The binder covered a mostly helical surface of an Hpt domain-containing protein from Eubacteriales, where aromatic and aliphatic side chains lay among polar and charged ones.

Target sequence: MNIKDVYTELGEDTELVLARFGGNASLLERFVRKFEDDPTYGNLMKSLEDKDYPEIERGAHTLKGVAANLGLNRLSKAAAAIVGAVREDKIDKIPEFSEAMSAEYGNVMKCIAGLDTSV

Starting minibinder, 73 residues: MSRAERAFREFARRSDLSEEQLQAIWEMIQSARESEYFSPMLRELFAERIELLIQSGLSEESARALREFARAF

The predicted pose of the binder on its target:
């Protein structure tokens, strides 16, 4: 599976995303692989476990920005919901929003793992 | 209109950039300003996208101005 197939499987607008990277599929793939190793999600999950709300907001806001810039719009929106919940003091919504974000992150990682399959 | 918007409009008026190129730069600026929680990955990503725009055929004046904007992130 190639990088274009990854974005298509994720339900994103593959051509729009690729255009942000000047049509350079190799550049986009390089950053998607960097995202696979990026500690932002892991740090956010730790902050959620610790119920450290300032750090939850910080981590969710970072993930929102990183995901948006990579064209991972569903993941970005899921992270944005957590930012909003902290800012609006809707702490009781955070477990639900965290579950939705984790599901979307898992979907992204599964599709990225497909880059290592031949053909 | 914010100071960032005024500064960007002045830059745009003096550059040879297309409307599409200007929109791409504006999106990067807005993303950087919203992201107080700037990550090393975002900085690297913005640097690469800036270089792509410069390589698209900008004049030396526009390329220099764009790099100056990038340092403000």
């Amino acid at each position: 599976m190639n990088i274009k197939d990854v974005y298509t499987e994720l339900g994103e607008d593959t051509e729009l995303v690729l255009a942000r990277f000047g049509g350079n599929a190799s550049l986009l793939e390089r950053f998607v692989r960097k995202f696979e190793d990026d500690p932002t999600y892991g740090n956010l999950m730790k902050s959620l476990e610790d119920k450290d709300y300032p750090e939850i907001e910080r981590g969710a806001h970072t993930l929102k920005g990183v995901a948006a810039n990579l064209g991972l719009n569903r993941l970005s929106k899921a992270a944005a919901a957590i930012v909003g919940a902290v800012r609006e003091d809707k702490i009781d919504k955070i477990p639900e929003f965290s579950e939705a974000m984790s599901a979307e992150y898992g979907n992204v990682m599964k599709c990225i793992a497909g880059l290592d399959t031949s053909v | 209109m914010s100071r960032a918007e005024r500064a960007f409009r002045e830059f745009a008026r003096r550059s040879d950039l297309s409307e599409e190129q200007l929109q791409a730069i504006w999106e990067m600026i807005q993303s950087a300003r919203e992201s107080e929680y700037f990550s090393p990955m975002l900085r690297e990503l913005f640097a690469e996208r800036i270089e792509l725009l410069i390589q698209s055929g900008l004049s030396e004046e526009s390329a220099r101005a764009l790099r100056e904007f990038a340092r403000a992130f």

All structures and outcomes here were computed, so statements about binding describe predicted interface quality, untested by experiment.

## Candidate 1

L42Y+L45W made the starting design less likely to bind, by the model. Both swaps put bulky aromatics in place of helix 3 leucines. Neither design could be placed reliably on the target, so contacts offered no explanation.

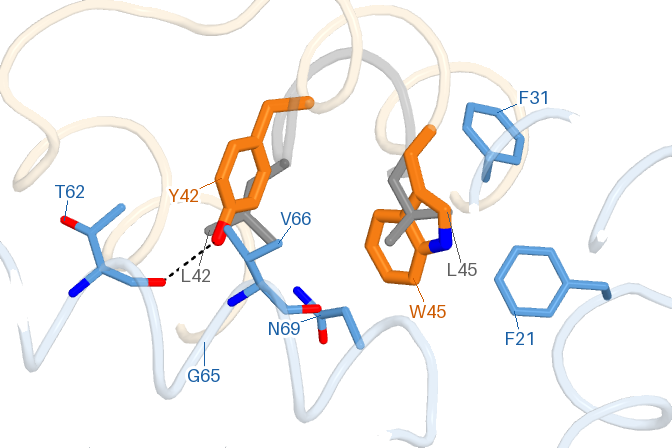
L45W and L42Y are shown near target F21, F31 and V66, with old side chains gray, new ones orange and target residues blue. These views use one predicted model apiece and draw its polar contacts as dashes; the text follows the consensus of the predictions, so the two can differ.

## Candidate 2

F46L+E48S+L52A left predicted binding about the same. Shrinking these helix 3 side chains, and removing a charge, still gave no dependable pose. The starting design remained the current lead.

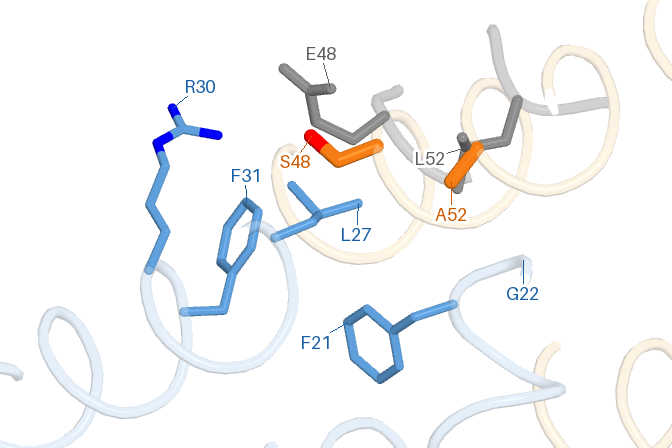
E48S and L52A are shown with target F21, L27 and F31.

## Candidate 3

Q30E+R33G+L52V was predicted to boost binding and became the current lead. A credible pose emerged, with binder V52 in helix 3 resting against target F21, a suitable nonpolar partner. Binder E30 in helix 2 and G33 in the following loop only grazed target K64 and H61, respectively. Valine's fit or glycine's flexibility may have helped, but neither was tested alone.

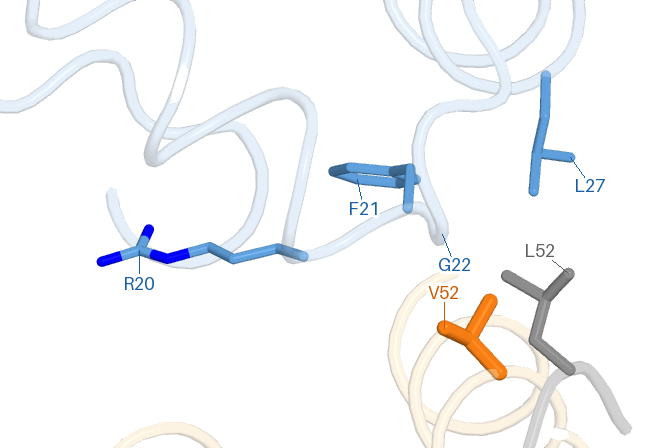
L52V is shown with target R20, F21, G22 and L27.

## Candidate 4

For M28I+L45A+R49K, the predicted effect was strongly negative. Binder L45 had nestled against target F21, F31 and L70. Binder R49 had lain along target R20 and F21 and hydrogen-bonded to target N69, which binder M28 brushed. The pose became uncertain, perhaps because alanine underfilled the hydrophobic patch and lysine lacked arginine's broad hydrogen-bonding tip.

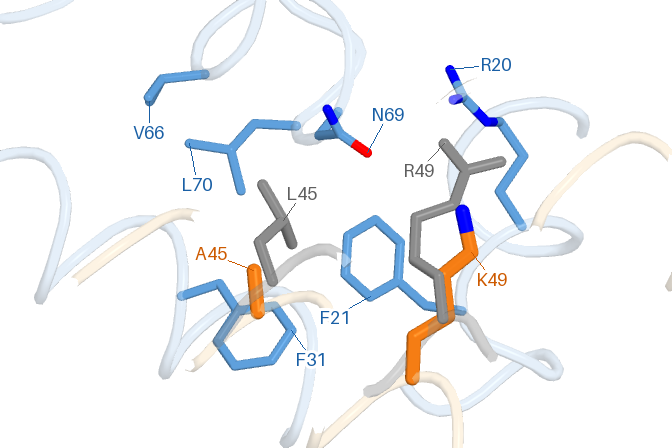
R49K and L45A are shown with target R20, F21, F31 and N69.

## Candidate 5

L42D+E44L was predicted to destabilize the complex. Binder L42 had covered target G65, V66 and N69, while binder E44 had formed salt bridges with target R30 and K34. No reliable pose remained. Putting a charge on a largely nonpolar spot, while removing one beside basic partners, plausibly mismatched both sites.

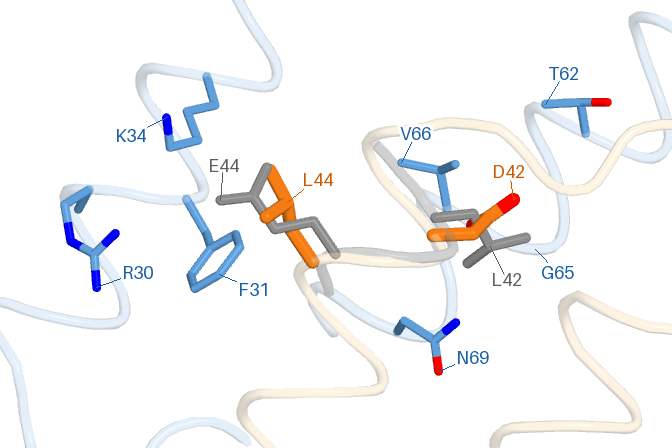
E44L and L42D are shown with target R30, K34, G65 and V66.

## Candidate 6

With L45I+E48A+E61R, the design was more likely to bind, by the model, and all three swaps were kept. Binder I45 sat against target F31, N69 and L70, where leucine had met F21, F31 and L70. Binder A48 retained glutamate's contact with target F31, perhaps suiting the ring better without a charge. Binder position 61, in helix 4, made no lasting contact, and binder E44 stopped packing against target K34.

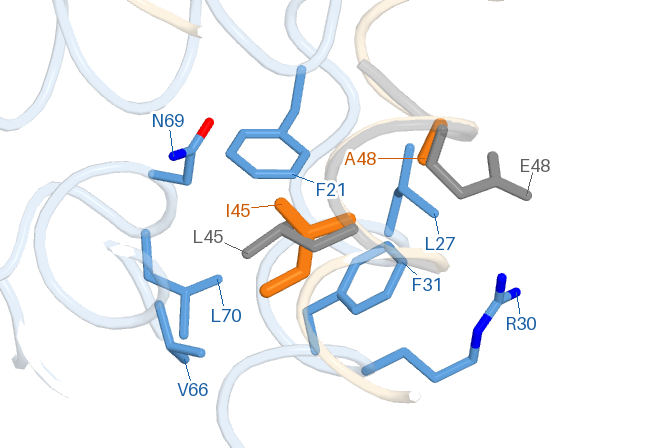
L45I and E48A are shown with target F21, F31, N69 and L70.

## Candidate 7

M28Q+R49S was predicted to diminish binding. Binder Q28 gained a hydrogen bond to target N69, but S49 lost arginine's bond to that residue and its packing against target F21, merely skimming target R20. Binder Y37 also lost a hydrogen bond to target R87. Serine was probably too short to replace arginine.

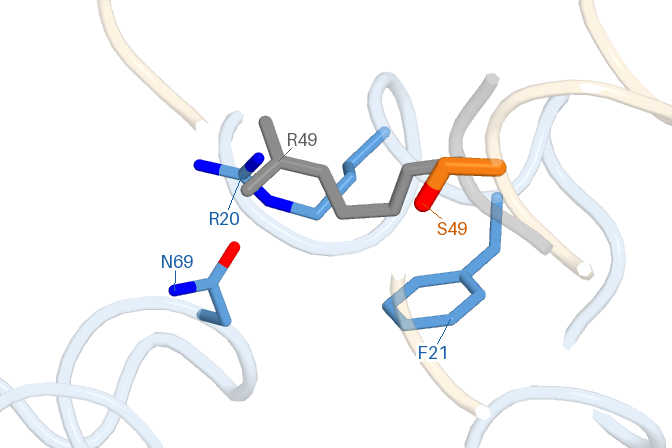
R49S is shown with target R20, F21 and N69.

## Candidate 8

The predicted effect of I45V+R49S was negative. Binder V45 kept isoleucine's partners and added target F21, and binder M41 reached target L70. However, S49 again made only glancing contact, and the bond from binder Y37 to target R87 disappeared. The repeat pointed to a need for R49, although serine was never tried alone.

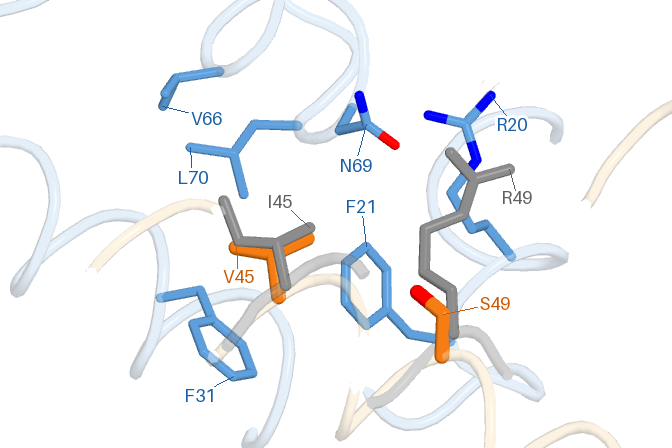
I45V and R49S are shown with target R20, F21, F31 and L70.

## Candidate 9

Y37F+I45Y left the design less likely to bind, by the model. The binder's loop residue Y37 had leaned on target R58 and H61, with a backbone hydrogen bond to target T62 and a further bond to target R87. Phenylalanine lacked its hydroxyl, and tyrosine at 45 may have crowded the patch around target F31. The binder could no longer be placed with confidence.

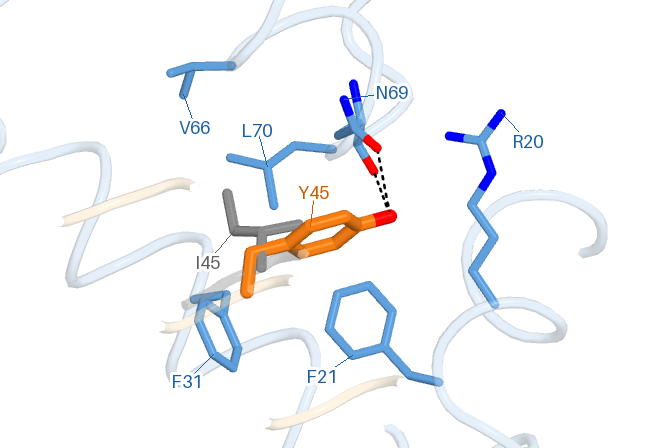
I45Y is shown with target F21, F31, N69 and L70.

## Candidate 10

F46M+F73V was predicted to stabilize the complex and became the current lead. The flexible M46 lightly touched target N69, where phenylalanine had made no steady contact, and the binder's terminal residue 73 stayed uninvolved. Binder E34 gained a hydrogen bond to target H61 and a salt bridge to target R87, which lost its bond to binder Y37. Any benefit may therefore have been indirect.

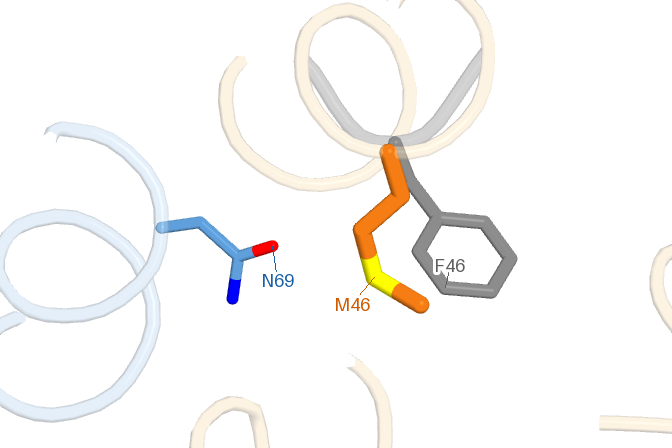
F46M is shown with target N69.

## Candidate 11

M28R+I45V+V52I was predicted to diminish binding sharply. Binder R28 grazed the similarly charged target R20 instead of N69. Binder V45 kept the same partners, while I52 held target F21 but lost G22. Binder E34 lost its links to target H61 and R87, and binder L42 came off target N69. Repulsion and looser packing may both have contributed.

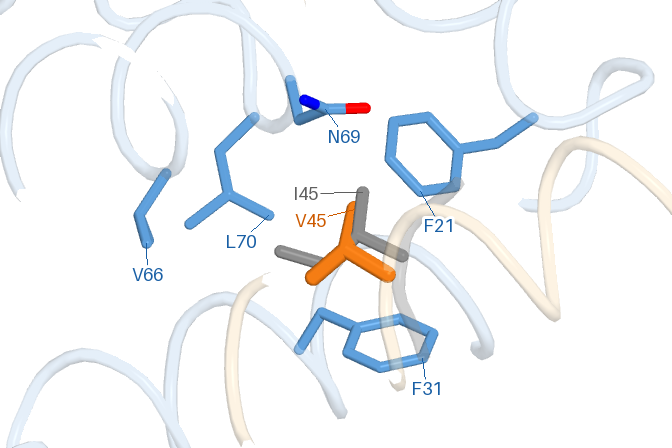
I45V is shown with target F21, F31, N69 and L70.

## Candidate 12

E44S+M46S had a large negative predicted effect. Binder S44 still met target F31 but could not keep the salt bridge to target K34. Binder S46 brushed target N69 as methionine had, while binder S31 lost its hydrogen bond there. The missing charge was a plausible cause, as was serine's weak tendency to form helices.

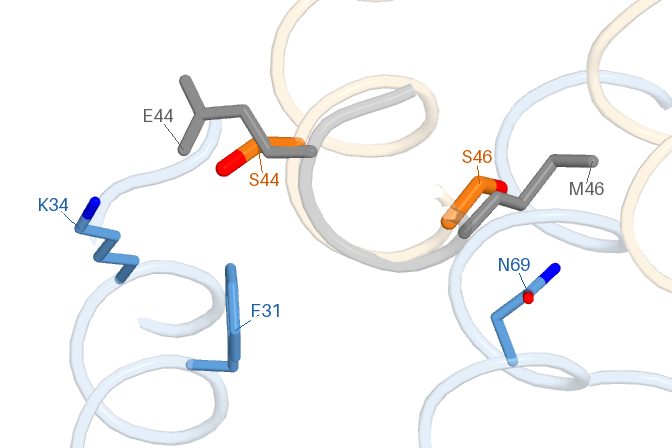
E44S and M46S are shown with target F31, K34 and N69.

## Candidate 13

For S2T+E36R, the predicted effect was positive, and both swaps were carried forward. Binder position 2 stayed off the interface. In the loop, where glutamate had lacked a steady partner, R36 made a salt bridge to target E57 and a backbone hydrogen bond to target R58, despite the nearby positive target R87. Binder Y37 gained hydrogen bonds to target E57 and R87. These gains apparently outweighed binder E34 releasing target H61 and R87, and binder V52 leaving target G22.

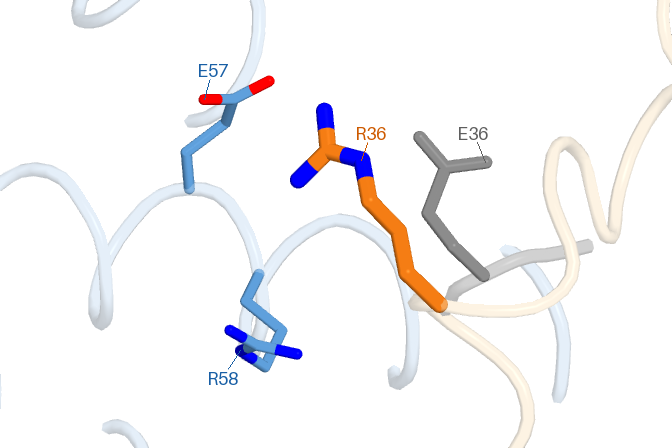
E36R is shown with target E57 and R58.

## Candidate 14

S62D+R71K made the design far less likely to bind, by the model. Neither helix 4 position engaged the target before or after. Binder S35 gained hydrogen bonds to target H61 and T62, while binder Y37 lost its hold on target E57 and R58. The contacts did not readily explain so large a drop.

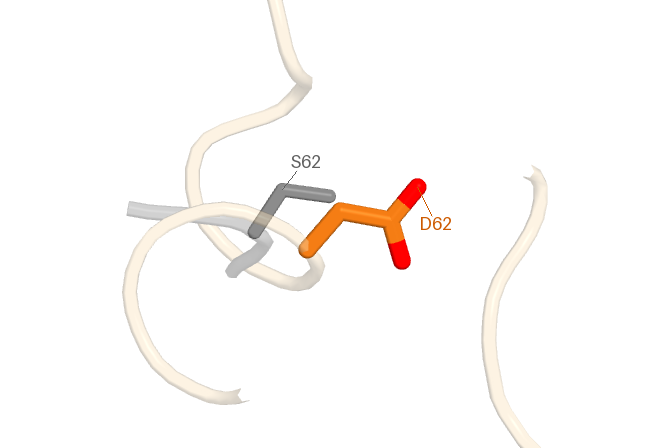
S62D is shown, with no target residue close enough to draw.

## Candidate 15

A32K+M41E+V52K was predicted to destabilize the complex severely. Binder M41 had lain among target F31, K34, F35, D38 and V66, and binder V52 against target F21. Binder A32 had just reached target H61 and G65. With all three charged, no trustworthy pose was found, probably reflecting the cost of burying charges against nonpolar surface.

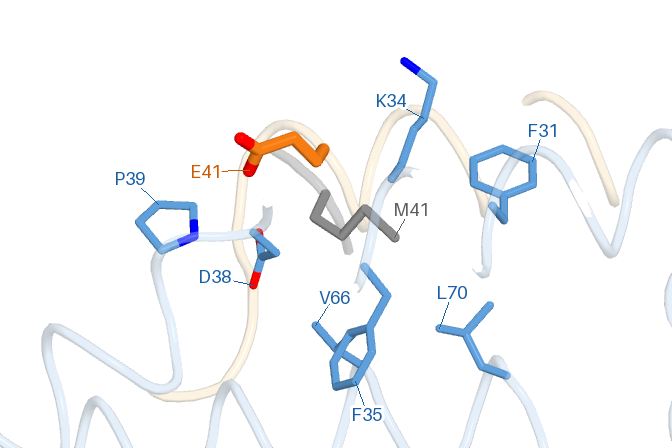
M41E is laid onto the earlier design's pose, with target F31, K34, F35 and D38.

## Candidate 16

R36K+L42I+R49V greatly diminished predicted binding. Binder K36 kept none of arginine's contacts, suggesting that positive charge alone was insufficient. Binder I42 and V49 retained their other packing, but both lost target N69. Binder Y37 lost its bonds to target E57 and R87. New contacts from binder E34 to target H61 and R87, and from binder A48 to target L27, did not compensate.

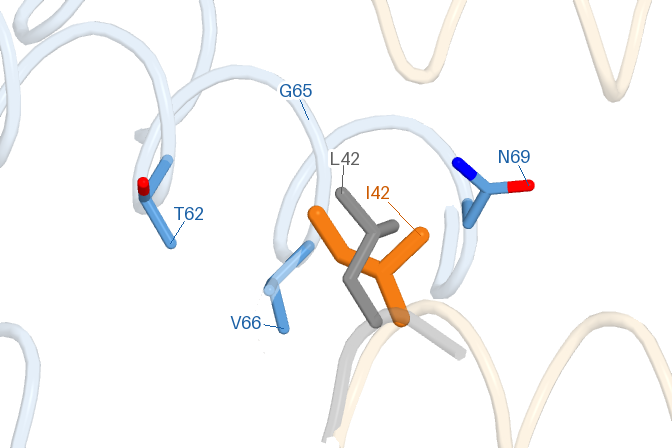
L42I is shown with target T62, G65, V66 and N69.

## Candidate 17

F11A+A24Q was predicted to boost binding and was kept. Binder position 11, in helix 1, had no steady target partner either way, while Q24 in helix 2 newly brushed target R20. Binder E27 gained a salt bridge to target R20, and binder M28 a backbone hydrogen bond to target N69. Helix 2 may have settled differently, though neither swap could be credited alone.

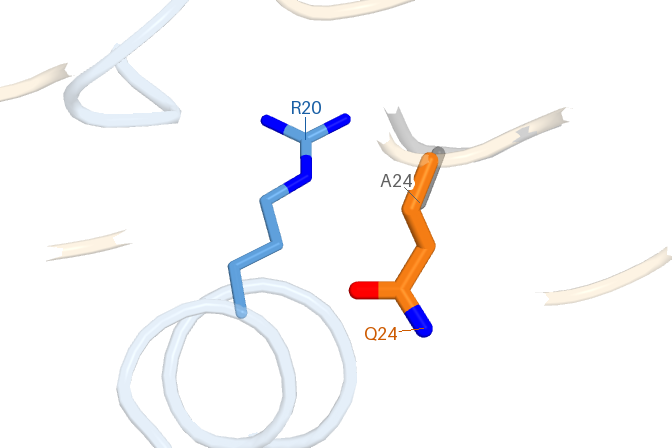
A24Q is shown with target R20.

## What the predictions favored

Candidate 17 was the best overall, and far more likely to bind than the start, by the model. It carried S2T+F11A+A24Q+Q30E+R33G+E36R+L45I+F46M+E48A+L52V+E61R+F73V.

Final sequence: MTRAERAFREAARRSDLSEEQLQQIWEMIESAGESRYFSPMLREIMAARIEVLIQSGLSERSARALREFARAV

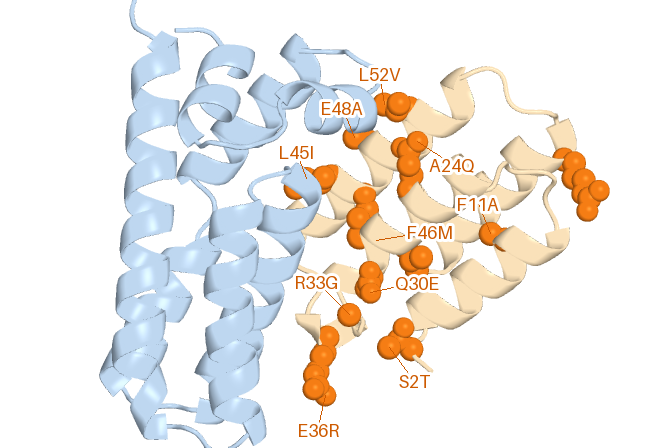
The final complex is shown with the target pale blue, the binder pale orange and side chains that differ from the start as orange spheres.

Helix 3 carried much of this confidently modelled interface. The predictions favored nonpolar side chains there: binder M41 on target F31 and F35, L42 on target V66 and N69, I45 among target F21, F31 and L70, a small A48 on target F31, and V52 on target F21 and G22.

Around that core, they favored acidic binder E27 and E44 opposite target R20 and K34, and a long R49 bonding to target N69. In the loop, they preferred binder Y37, bonded to target E57 and R87, and R36, although its salt bridge was not evident in the final model.

Candidates fared worse in the predictions with charges at binder positions 41, 42 or 52, aromatics or smaller residues at 45, no acid at 44, or replacements for R49. Because these swaps always came with others, they were patterns to avoid rather than isolated causes.